The target is leukocyte cell-derived chemotaxin-2 from Clupeocephala.

Target sequence: MFGQLCSGNSSNRRRTSDSWGQGKYGAGRQERTHQGLDIVCNDGATVYAPFNVKLNGKVIVYTDPKKAAINEGINLSGEGLCFKLFYVKPDKYSGEVKKGQRIGTMLPMQSVYPGITSHIHVQMCDKSDPTKFF

Starting minibinder sequence: GSSEEEELRRLIEEMAEAFEEVGGDPRAARRVAARYLNRIAEQYVEAGDEDFEEPLTFDEMVYLLRYLRDNYRGGLSPRRRRILSSTLAPL

Predicted complex (target, then binder):
Amino acid sequence: MFGQLCSGNSSNRRRTSDSWGQGKYGAGRQERTHQGLDIVCNDGATVYAPFNVKLNGKVIVYTDPKKAAINEGINLSGEGLCFKLFYVKPDKYSGEVKKGQRIGTMLPMQSVYPGITSHIHVQMCDKSDPTKFF
Amino acid sequence: GSSEEEELRRLIEEMAEAFEEVGGDPRAARRVAARYLNRIAEQYVEAGDEDFEEPLTFDEMVYLLRYLRDNYRGGLSPRRRRILSSTLAPL
């Protein structure tokens, strides 16, 4: 159901594992589990609408000033789904974007997490597993 | 979505009012900040790859307050923007 999210990743390849963790939904973190699914996306890449979407405002990802460079995201709805994309600087925060059109730019994740597999974090609004939509 | 943004903007305005009511007392301002900013962090800030929710440190409160001032300033009066800019001086 999700179309291509990131330029250079036409199949929506998933972050597997790296020194910072695993990209799958439910993967272990220190005191909780991963609440979304990570889709590989190089720093600075173009991010596309996976289907026709409505843009529903900003996402605040962190309170940590050391992570300010990647502290952006966007709330989205479309195809009956409510979801969020983290680490994406959108061109706008409201209105609509058609499938395959540009939403914005992938932020410089390497500057915050050296050696991570740079990615978009896809999270459902209810924090359910997004994997079945890919 | 937009209703969450409206609710957040309302909380920011309530925080600014609470800062006004304490009249620049630094300890009272820190208590107001802790009350509102921890609530905002809990309700409107995602965890990202962070694994643990804890009360905000002072530096995190300052960062989040400035983030809200800069990213939600539409709808704030110039007076309220100044209050958010000048609150939480180091003790």
């Amino acid at each position: 159901m999700f179309g291509q999210l990131c330029s250079g990743n036409s199949s929506n390849r998933r972050r597997t594992s790296d020194s910072w963790g695993q990209g799958k939904y439910g993967a272990g973190r220190q005191e909780r589990t991963h609440q979304g699914l990570d889709i590989v996306c190089n720093d600075g890449a173009t991010v596309y609408a996976p289907f026709n979407v409505k843009l529903n405002g900003k996402v605040i990802v962190y309170t940590d000033p050391k992570k300010a460079a990647i502290n952006e995201g966007i709330n989205l709805s479309g195809e009956g789904l409510c979801f969020k994309l983290f680490y994406v600087k959108p061109d706008k925060y409201s209105g609509e974007v058609k499938k395959g059109q540009r939403i914005g730019t992938m932020l410089p994740m390497q500057s915050v997490y050296p050696g991570i597999t740079s990615h978009i974090h896809v999270q459902m609004c209810d924090k359910s597993d997004p994997t079945k939509f890919f | 979505g937009s209703s969450e943004e409206e609710e957040l903007r309302r909380l920011i305005e309530e925080m600014a009012e609470a800062f006004e009511e304490v009249g620049g007392d630094p300890r009272a301002a820190r208590r107001v900040a802790a009350r509102y900013l921890n609530r905002i962090a809990e309700q409107y800030v995602e965890a990202g790859d962070e694994d643990f929710e804890e009360p905000l440190t002072f530096d995190e409160m300052v960062y989040l307050l400035r983030y809200l001032r800069d990213n939600y300033r539409g709808g704030l009066s110039p007076r309220r923007r100044r209050i958010l800019s000048s609150t939480l001086a180091p003790l």

Every structure and binding outcome described here is a computational prediction, not a measurement.

Round 1 mutates binder Gly48 to Asp, Leu64 to Phe and Pro90 to Glu. The combination is predicted to be beneficial and becomes the parent. In the binder's interface loop, Gly48 only grazes the target, whereas Asp48 rests against target Phe86 and His121 and hydrogen-bonds to Tyr87 and His121. On helix 3, the larger Phe64 covers target Ile60 and Thr63, while position 90 stays out of contact. Binder Ala47 also gains a backbone hydrogen bond with target Val61, although binder Glu60 loses its bond to target Thr63 and binder Tyr72 leaves target Lys58. Added polar pairing and fuller packing plausibly outweigh these losses, but no single mutation can be credited.

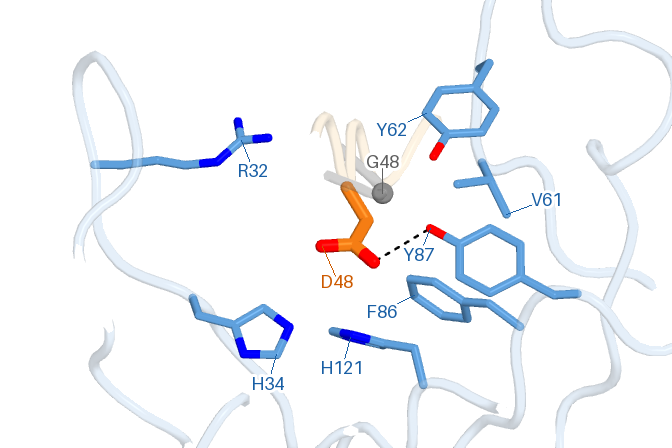
Binder Gly48 to Asp, with the old residue gray, the new one orange and target residues, including Phe86, Tyr87 and His121, blue. Dashes in these pictures mark polar contacts in a single prediction; a bond that most other predictions lack is treated as absent in the text.

Round 2 changes Glu46 to Ser, Tyr67 to Phe and Asn71 to Glu, and the variant is expected to be a much weaker binder. It cannot be placed reliably on the target. In the parent, loop residue Glu46 forms a salt bridge with target Lys84, hydrogen-bonds to Gln123 and the Ile60 backbone, and lies against Phe86. Short, neutral serine probably cannot replace that side chain. Binder Tyr67 and Asn71 touch target Ile60 and Lys58, respectively, so their mutations may also contribute.

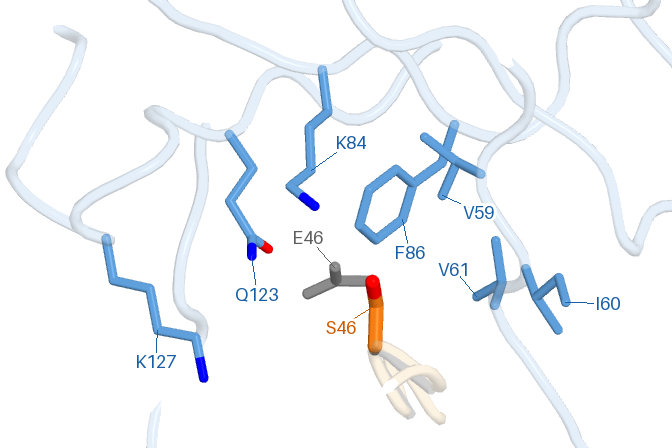
Binder Glu46 to Ser, with target Ile60, Lys84, Phe86 and Gln123.

In round 3, Glu4 to Arg, Val45 to Asp and Glu60 to His are together predicted to be strongly deleterious. No dependable bound arrangement emerges. The parent's loop residue Val45 nestles against target Ile60, Tyr62 and Thr63, where a carboxylate would likely pay a price for shedding water. Binder Glu4 only brushes target Lys84, and binder Glu60 sits near the like-charged target Asp64.

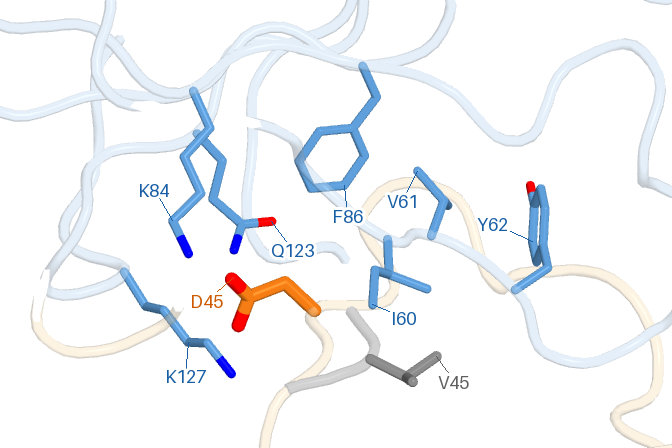
Binder Val45 to Asp, overlaid on the parent's pose, with target Ile60, Val61 and Tyr62.

Round 4 pairs Glu53 to Ser with Glu60 to Asp. The result is expected to be a far weaker binder than the parent. Loop position 53 goes from no stable contact to a glancing one with target Lys67, and Asp60 leans on target Pro65 where Glu60 lies near Asp64. Binder Asp51 picks up target Trp20, while binder Tyr63 loses its packing against target Thr63. These modest shifts do not readily explain so large a setback.

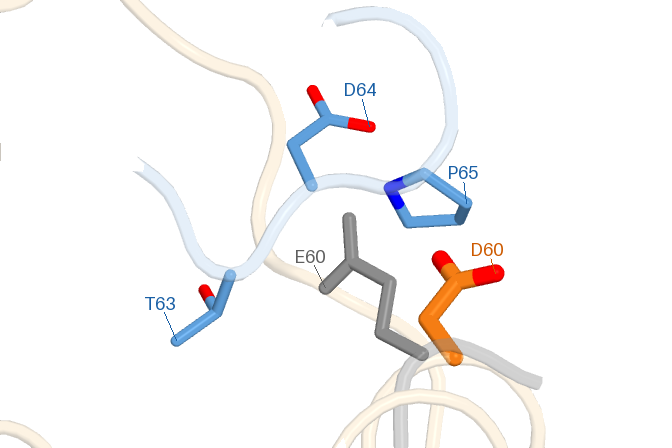
Binder Glu60 to Asp, beside target Thr63, Asp64 and Pro65.

Round 5 introduces Glu5 to Asp, Leu56 to Lys and Tyr67 to Asp, a set predicted to be highly deleterious. The complex becomes too uncertain to read. In the parent, Glu5 is peripheral, but loop residue Leu56 covers target Thr63 and helix 3 residue Tyr67 covers target Ile60. Putting charges at both packing positions probably suits this uncharged patch poorly.

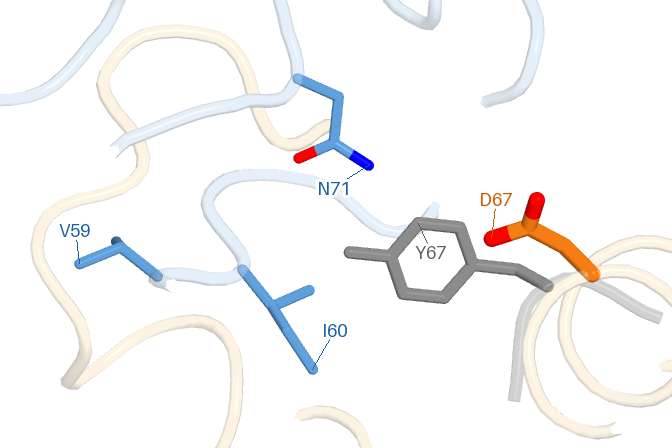
Binder Tyr67 to Asp, overlaid on the parent's pose, with target Val59, Ile60 and Asn71.

With Glu5 to Gln and Val45 to Ile, the round 6 variant is expected to be a much weaker binder. It has no trustworthy docked position, although both mutations are conservative. The parent's Glu5, on helix 1, only skims target Asn56, Gly57 and Lys58. The space around binder Val45 may be too snug for an extra carbon, but the pair does not isolate that effect.

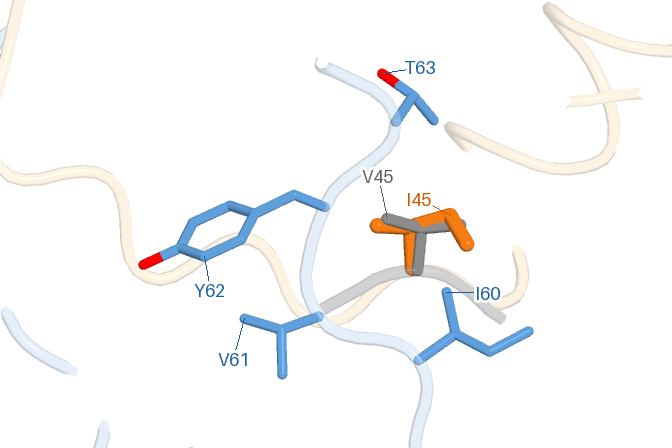
Binder Val45 to Ile, with target Ile60, Val61, Tyr62 and Thr63.

Round 7 combines Glu50 to Asp, Glu60 to Thr and Tyr67 to Arg. This is predicted to be severely deleterious, and the binding mode is unresolved. In the current parent, Glu50 makes only marginal contact with target Arg29, and Glu60 neighbors target Asp64. The clearest contact at risk is binder Tyr67 against target Ile60, where a charged side chain again replaces an aromatic ring.

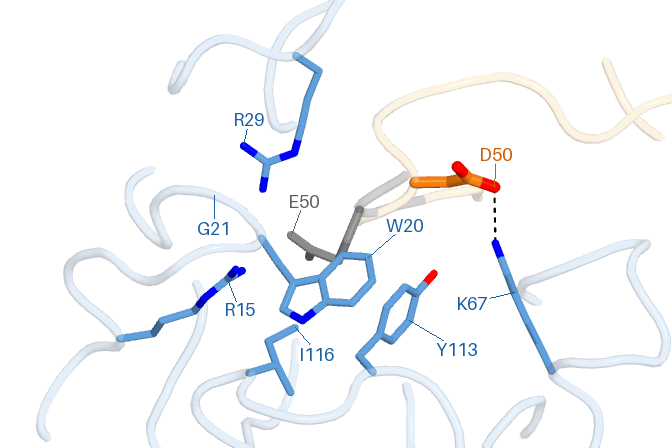
Binder Glu50 to Asp, with target Arg15, Trp20, Arg29 and Tyr113.

Round 8 mutates Tyr44 to Phe and Glu60 to Asp. The variant is expected to be a stronger binder and takes over as parent. Position 44, on helix 2, grazes target Ile60 with or without its hydroxyl. The shorter Asp60 gains packing against target Thr63, though it remains near the negative charge of target Asp64. Because the same Asp60 mutation appears in round 4, either its effect depends on context or its partner mutations drive the difference.

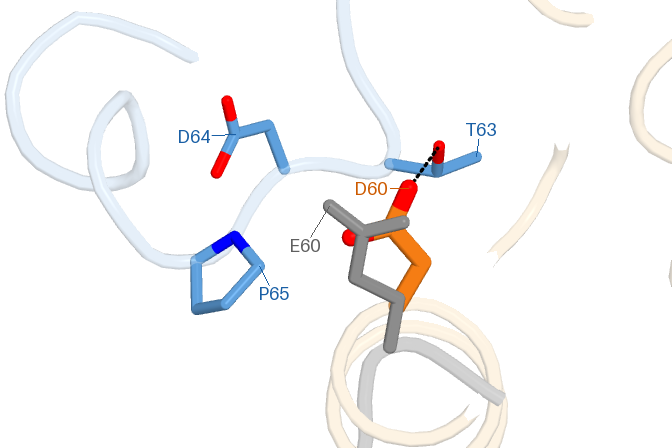
Binder Glu60 to Asp, shown with target Thr63, Asp64 and Pro65.

Round 9 tries Glu4 to Gln, Glu50 to His and Asp51 to Lys, which are predicted to be strongly deleterious. In the new parent's model, Glu50 is closely engaged, forming salt bridges with target Arg15 and Arg29 and lying against Trp20, Tyr113 and Ile116. His50 retains the aromatic neighbors but loses the salt bridges. Binder Asp51 pairs with target Lys67 and hydrogen-bonds to Tyr113, whereas Lys51 turns to target Trp20 for packing and a backbone bond. Binder Asp49 also loses its link to target Lys67, and position 4 stays peripheral. New contacts elsewhere in the loop apparently cannot make up for the lost charge pairing.

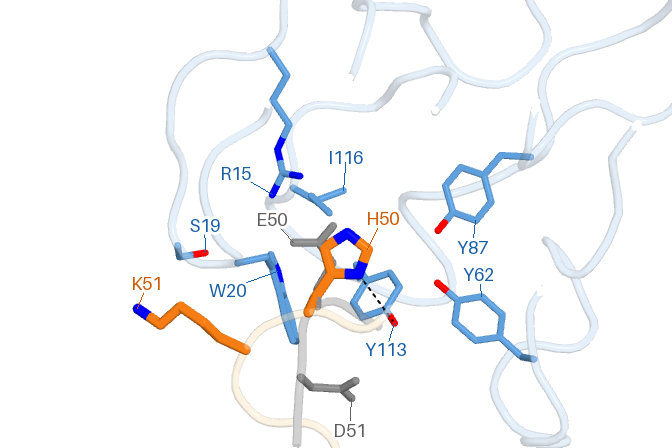
Binder Glu50 to His and Asp51 to Lys, with target Arg15, Trp20, Tyr113 and Ile116.

Phe58 to Leu and Ile83 to Ala make up round 10, and a much weaker binder is expected. Neither position, on helices 3 and 4 respectively, holds a lasting target contact before or after. Binder Asp60 loses its packing against target Thr63, which hardly explains the result alone. The smaller hydrophobic side chains may loosen the binder's own fold.

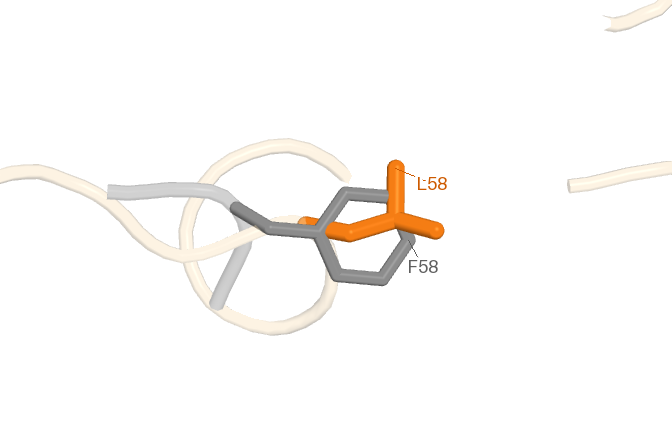
Binder Phe58 to Leu, with no target residue near enough to be drawn.

Round 11 changes Leu8 to Tyr and Glu50 to Gln. The pair is predicted to be highly deleterious, leaving no credible model of the complex. Glutamine keeps roughly the shape of Glu50 but lacks the charge that complements target Arg15 and Arg29. That loss is a plausible cause, although tyrosine also adds bulk to helix 1, where Leu8 just reaches target Ile60.

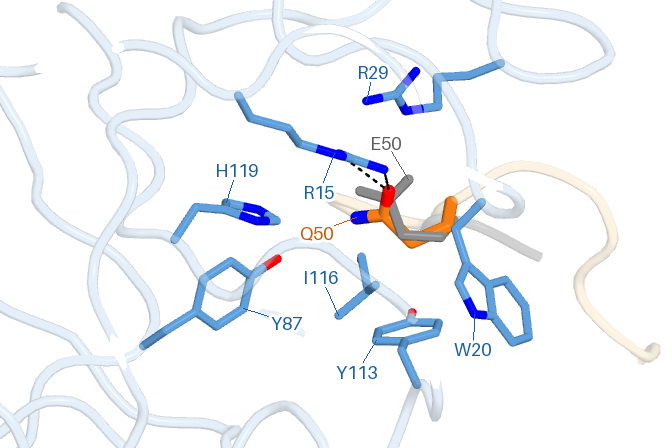
Binder Glu50 to Gln, with target Arg15, Trp20, Arg29 and Tyr113.

Round 12 brings Glu46 to Met, Asp51 to Ser and Tyr63 to Met. This design is expected to be a far weaker binder, and its placement is uncertain. The mutations remove the acids that pair with target Lys84 and Lys67. They also remove the helix 3 tyrosine that spans target Thr63, Asp64, Pro65 and Ala68 and hydrogen-bonds to target Asn71. Any of these losses could matter.

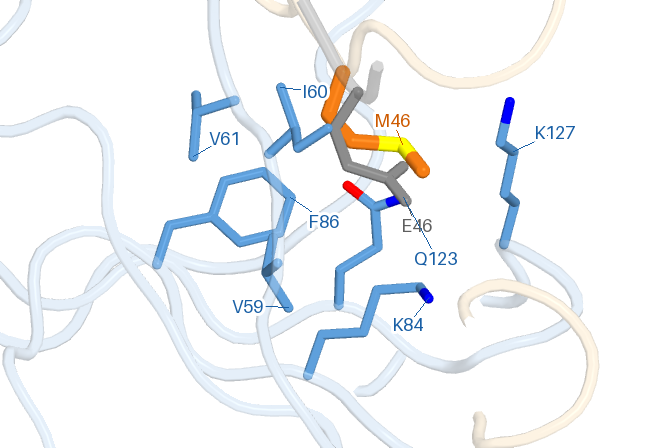
Binder Glu46 to Met, with target Ile60, Lys84, Phe86 and Gln123.

In round 13, Leu8 to Lys, Phe44 to Tyr and Asp49 to Glu are predicted to be severely deleterious. The new contacts cannot be assigned with confidence. The parent's Asp49 bridges target Arg32 and Lys67 while resting on Tyr62. Glutamate preserves the charge, so side-chain length may matter here. However, the new lysine and restored hydroxyl, both at positions bordering target Ile60, offer other explanations.

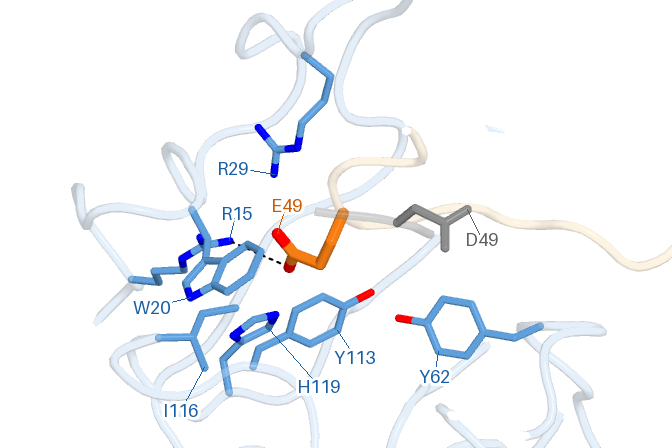
Binder Asp49 to Glu, with target Arg15, Arg29, Tyr62 and Tyr113.

Round 14 mutates Phe52 to Tyr, Glu53 to Ser and Val62 to Arg. The set is predicted to be beneficial and is carried forward as the parent. In the loop, Tyr52 settles against target Gln30, which Phe52 only brushes. Ser53 gives up a salt bridge to target Arg32, and position 62 on helix 3 remains out of contact. Binder Glu46 loses packing against target Lys84 but keeps the salt bridge. The contacts do not clearly explain the gain, though they suggest that some salt bridges are dispensable.

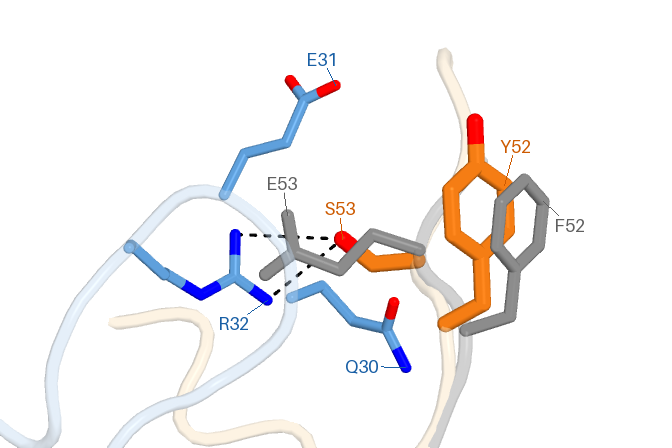
Binder Phe52 to Tyr and Glu53 to Ser, with target Gln30, Glu31 and Arg32.

Round 15 alters the loop with Ala47 to Phe, Asp48 to Met and Glu50 to Gly. The expected result is a much weaker binder, with no well-defined bound position. In the parent, Ala47 pairs backbones with target Val61, where a large ring may not fit. Methionine cannot reproduce the side-chain hydrogen bonds from Asp48 to target Tyr87 and His121, and glycine offers no charge to target Arg15 and Arg29.

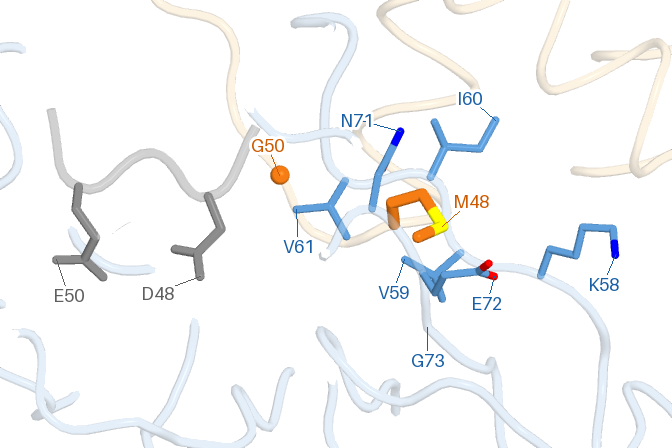
Binder Asp48 to Met and Glu50 to Gly, overlaid on the parent's pose, with target Lys58, Ile60, Val61 and Asn71.

Glu4 to Leu, Glu50 to Met and Asn71 to Ser follow in round 16 and are predicted to be strongly deleterious. No reliable complex is obtained. Methionine might preserve packing against target Trp20 and Ile116, but cannot form Glu50's salt bridges to the arginines. Shortening binder Asn71 may also cost its contact with target Lys58, while Glu4 has little contact to lose.

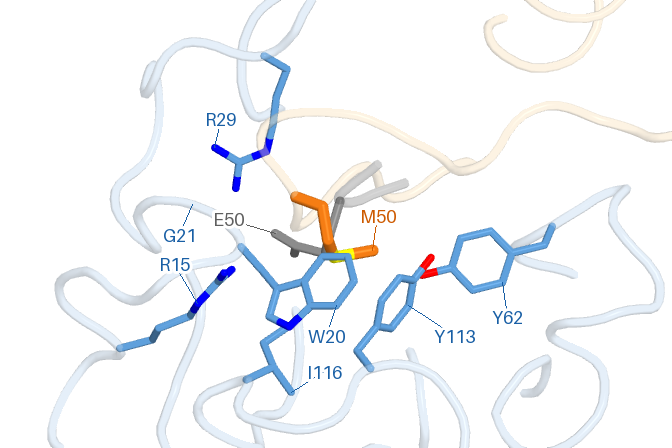
Binder Glu50 to Met, with target Arg15, Trp20, Arg29 and Ile116.

Round 17 changes Asp49 to Ile, Asp51 to Leu and Tyr72 to Trp. The variant is expected to be a far weaker binder, and its orientation on the target is unsettled. Hydrocarbon side chains replace the acids that engage target Arg32, Lys67 and Tyr113, probably a poor exchange beside those polar groups. The larger ring at binder position 72 could also disturb packing against target Ile60.

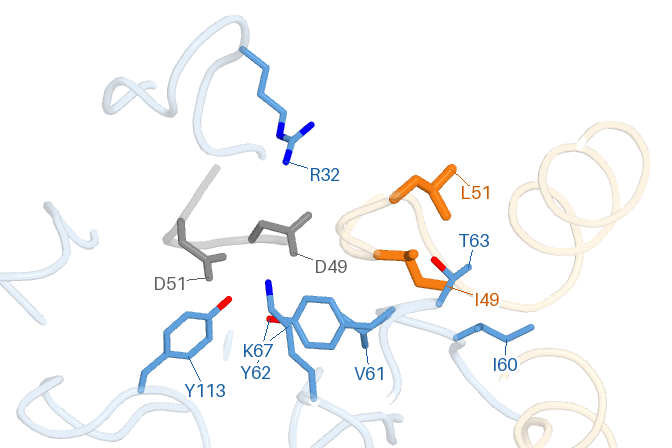
Binder Asp49 to Ile and Asp51 to Leu, overlaid on the parent's pose, with target Arg32, Tyr62, Lys67 and Tyr113.

The best design is the round 14 variant, which carries the mutations of rounds 1, 8 and 14. It is expected to be a much stronger binder than the starting design, and its interface is modelled with confidence.

Final sequence: GSSEEEELRRLIEEMAEAFEEVGGDPRAARRVAARYLNRIAEQFVEADDEDYSEPLTFDDMRYFLRYLRDNYRGGLSPRRRRILSSTLAEL

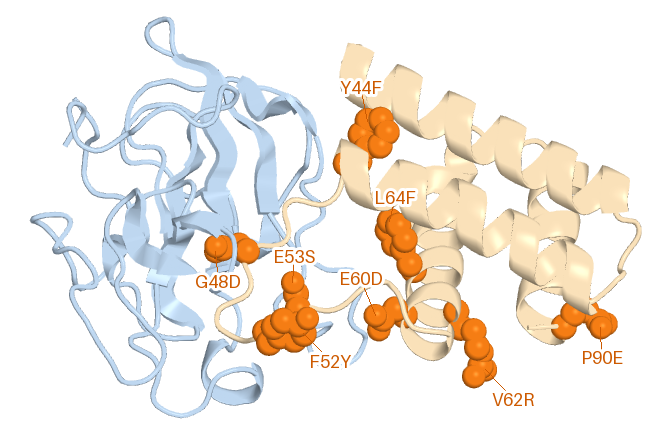
The whole final complex, with the target pale blue, the binder pale orange and side chains that differ from the start as orange spheres.

For this target, the predictions favor an acidic loop supported by helix packing. Binder Glu46 and Ala47 pair backbones with target Ile60 and Val61, and the loop's carboxylates meet complementary groups: Glu46 with target Lys84, Asp48 with target Tyr87 and His121, Asp49 with target Arg32 and Lys67, Glu50 with target Arg15 and Arg29, and Asp51 with target Lys67 and Tyr113. Around target Ile60 and Thr63, the favored binder has a compact valine at 45, leucine at 56 and aromatic rings at 63, 64, 67 and 72.

The predictions disfavor variants that neutralize or reverse those loop acids, put charges at binder positions 45, 56 or 67, or shrink the hydrophobic pair at 58 and 83. Even conservative changes at 45, 49 and 50 call for caution. Since every round combines mutations, these preferences are better supported as an overall pattern than as rules for single residues.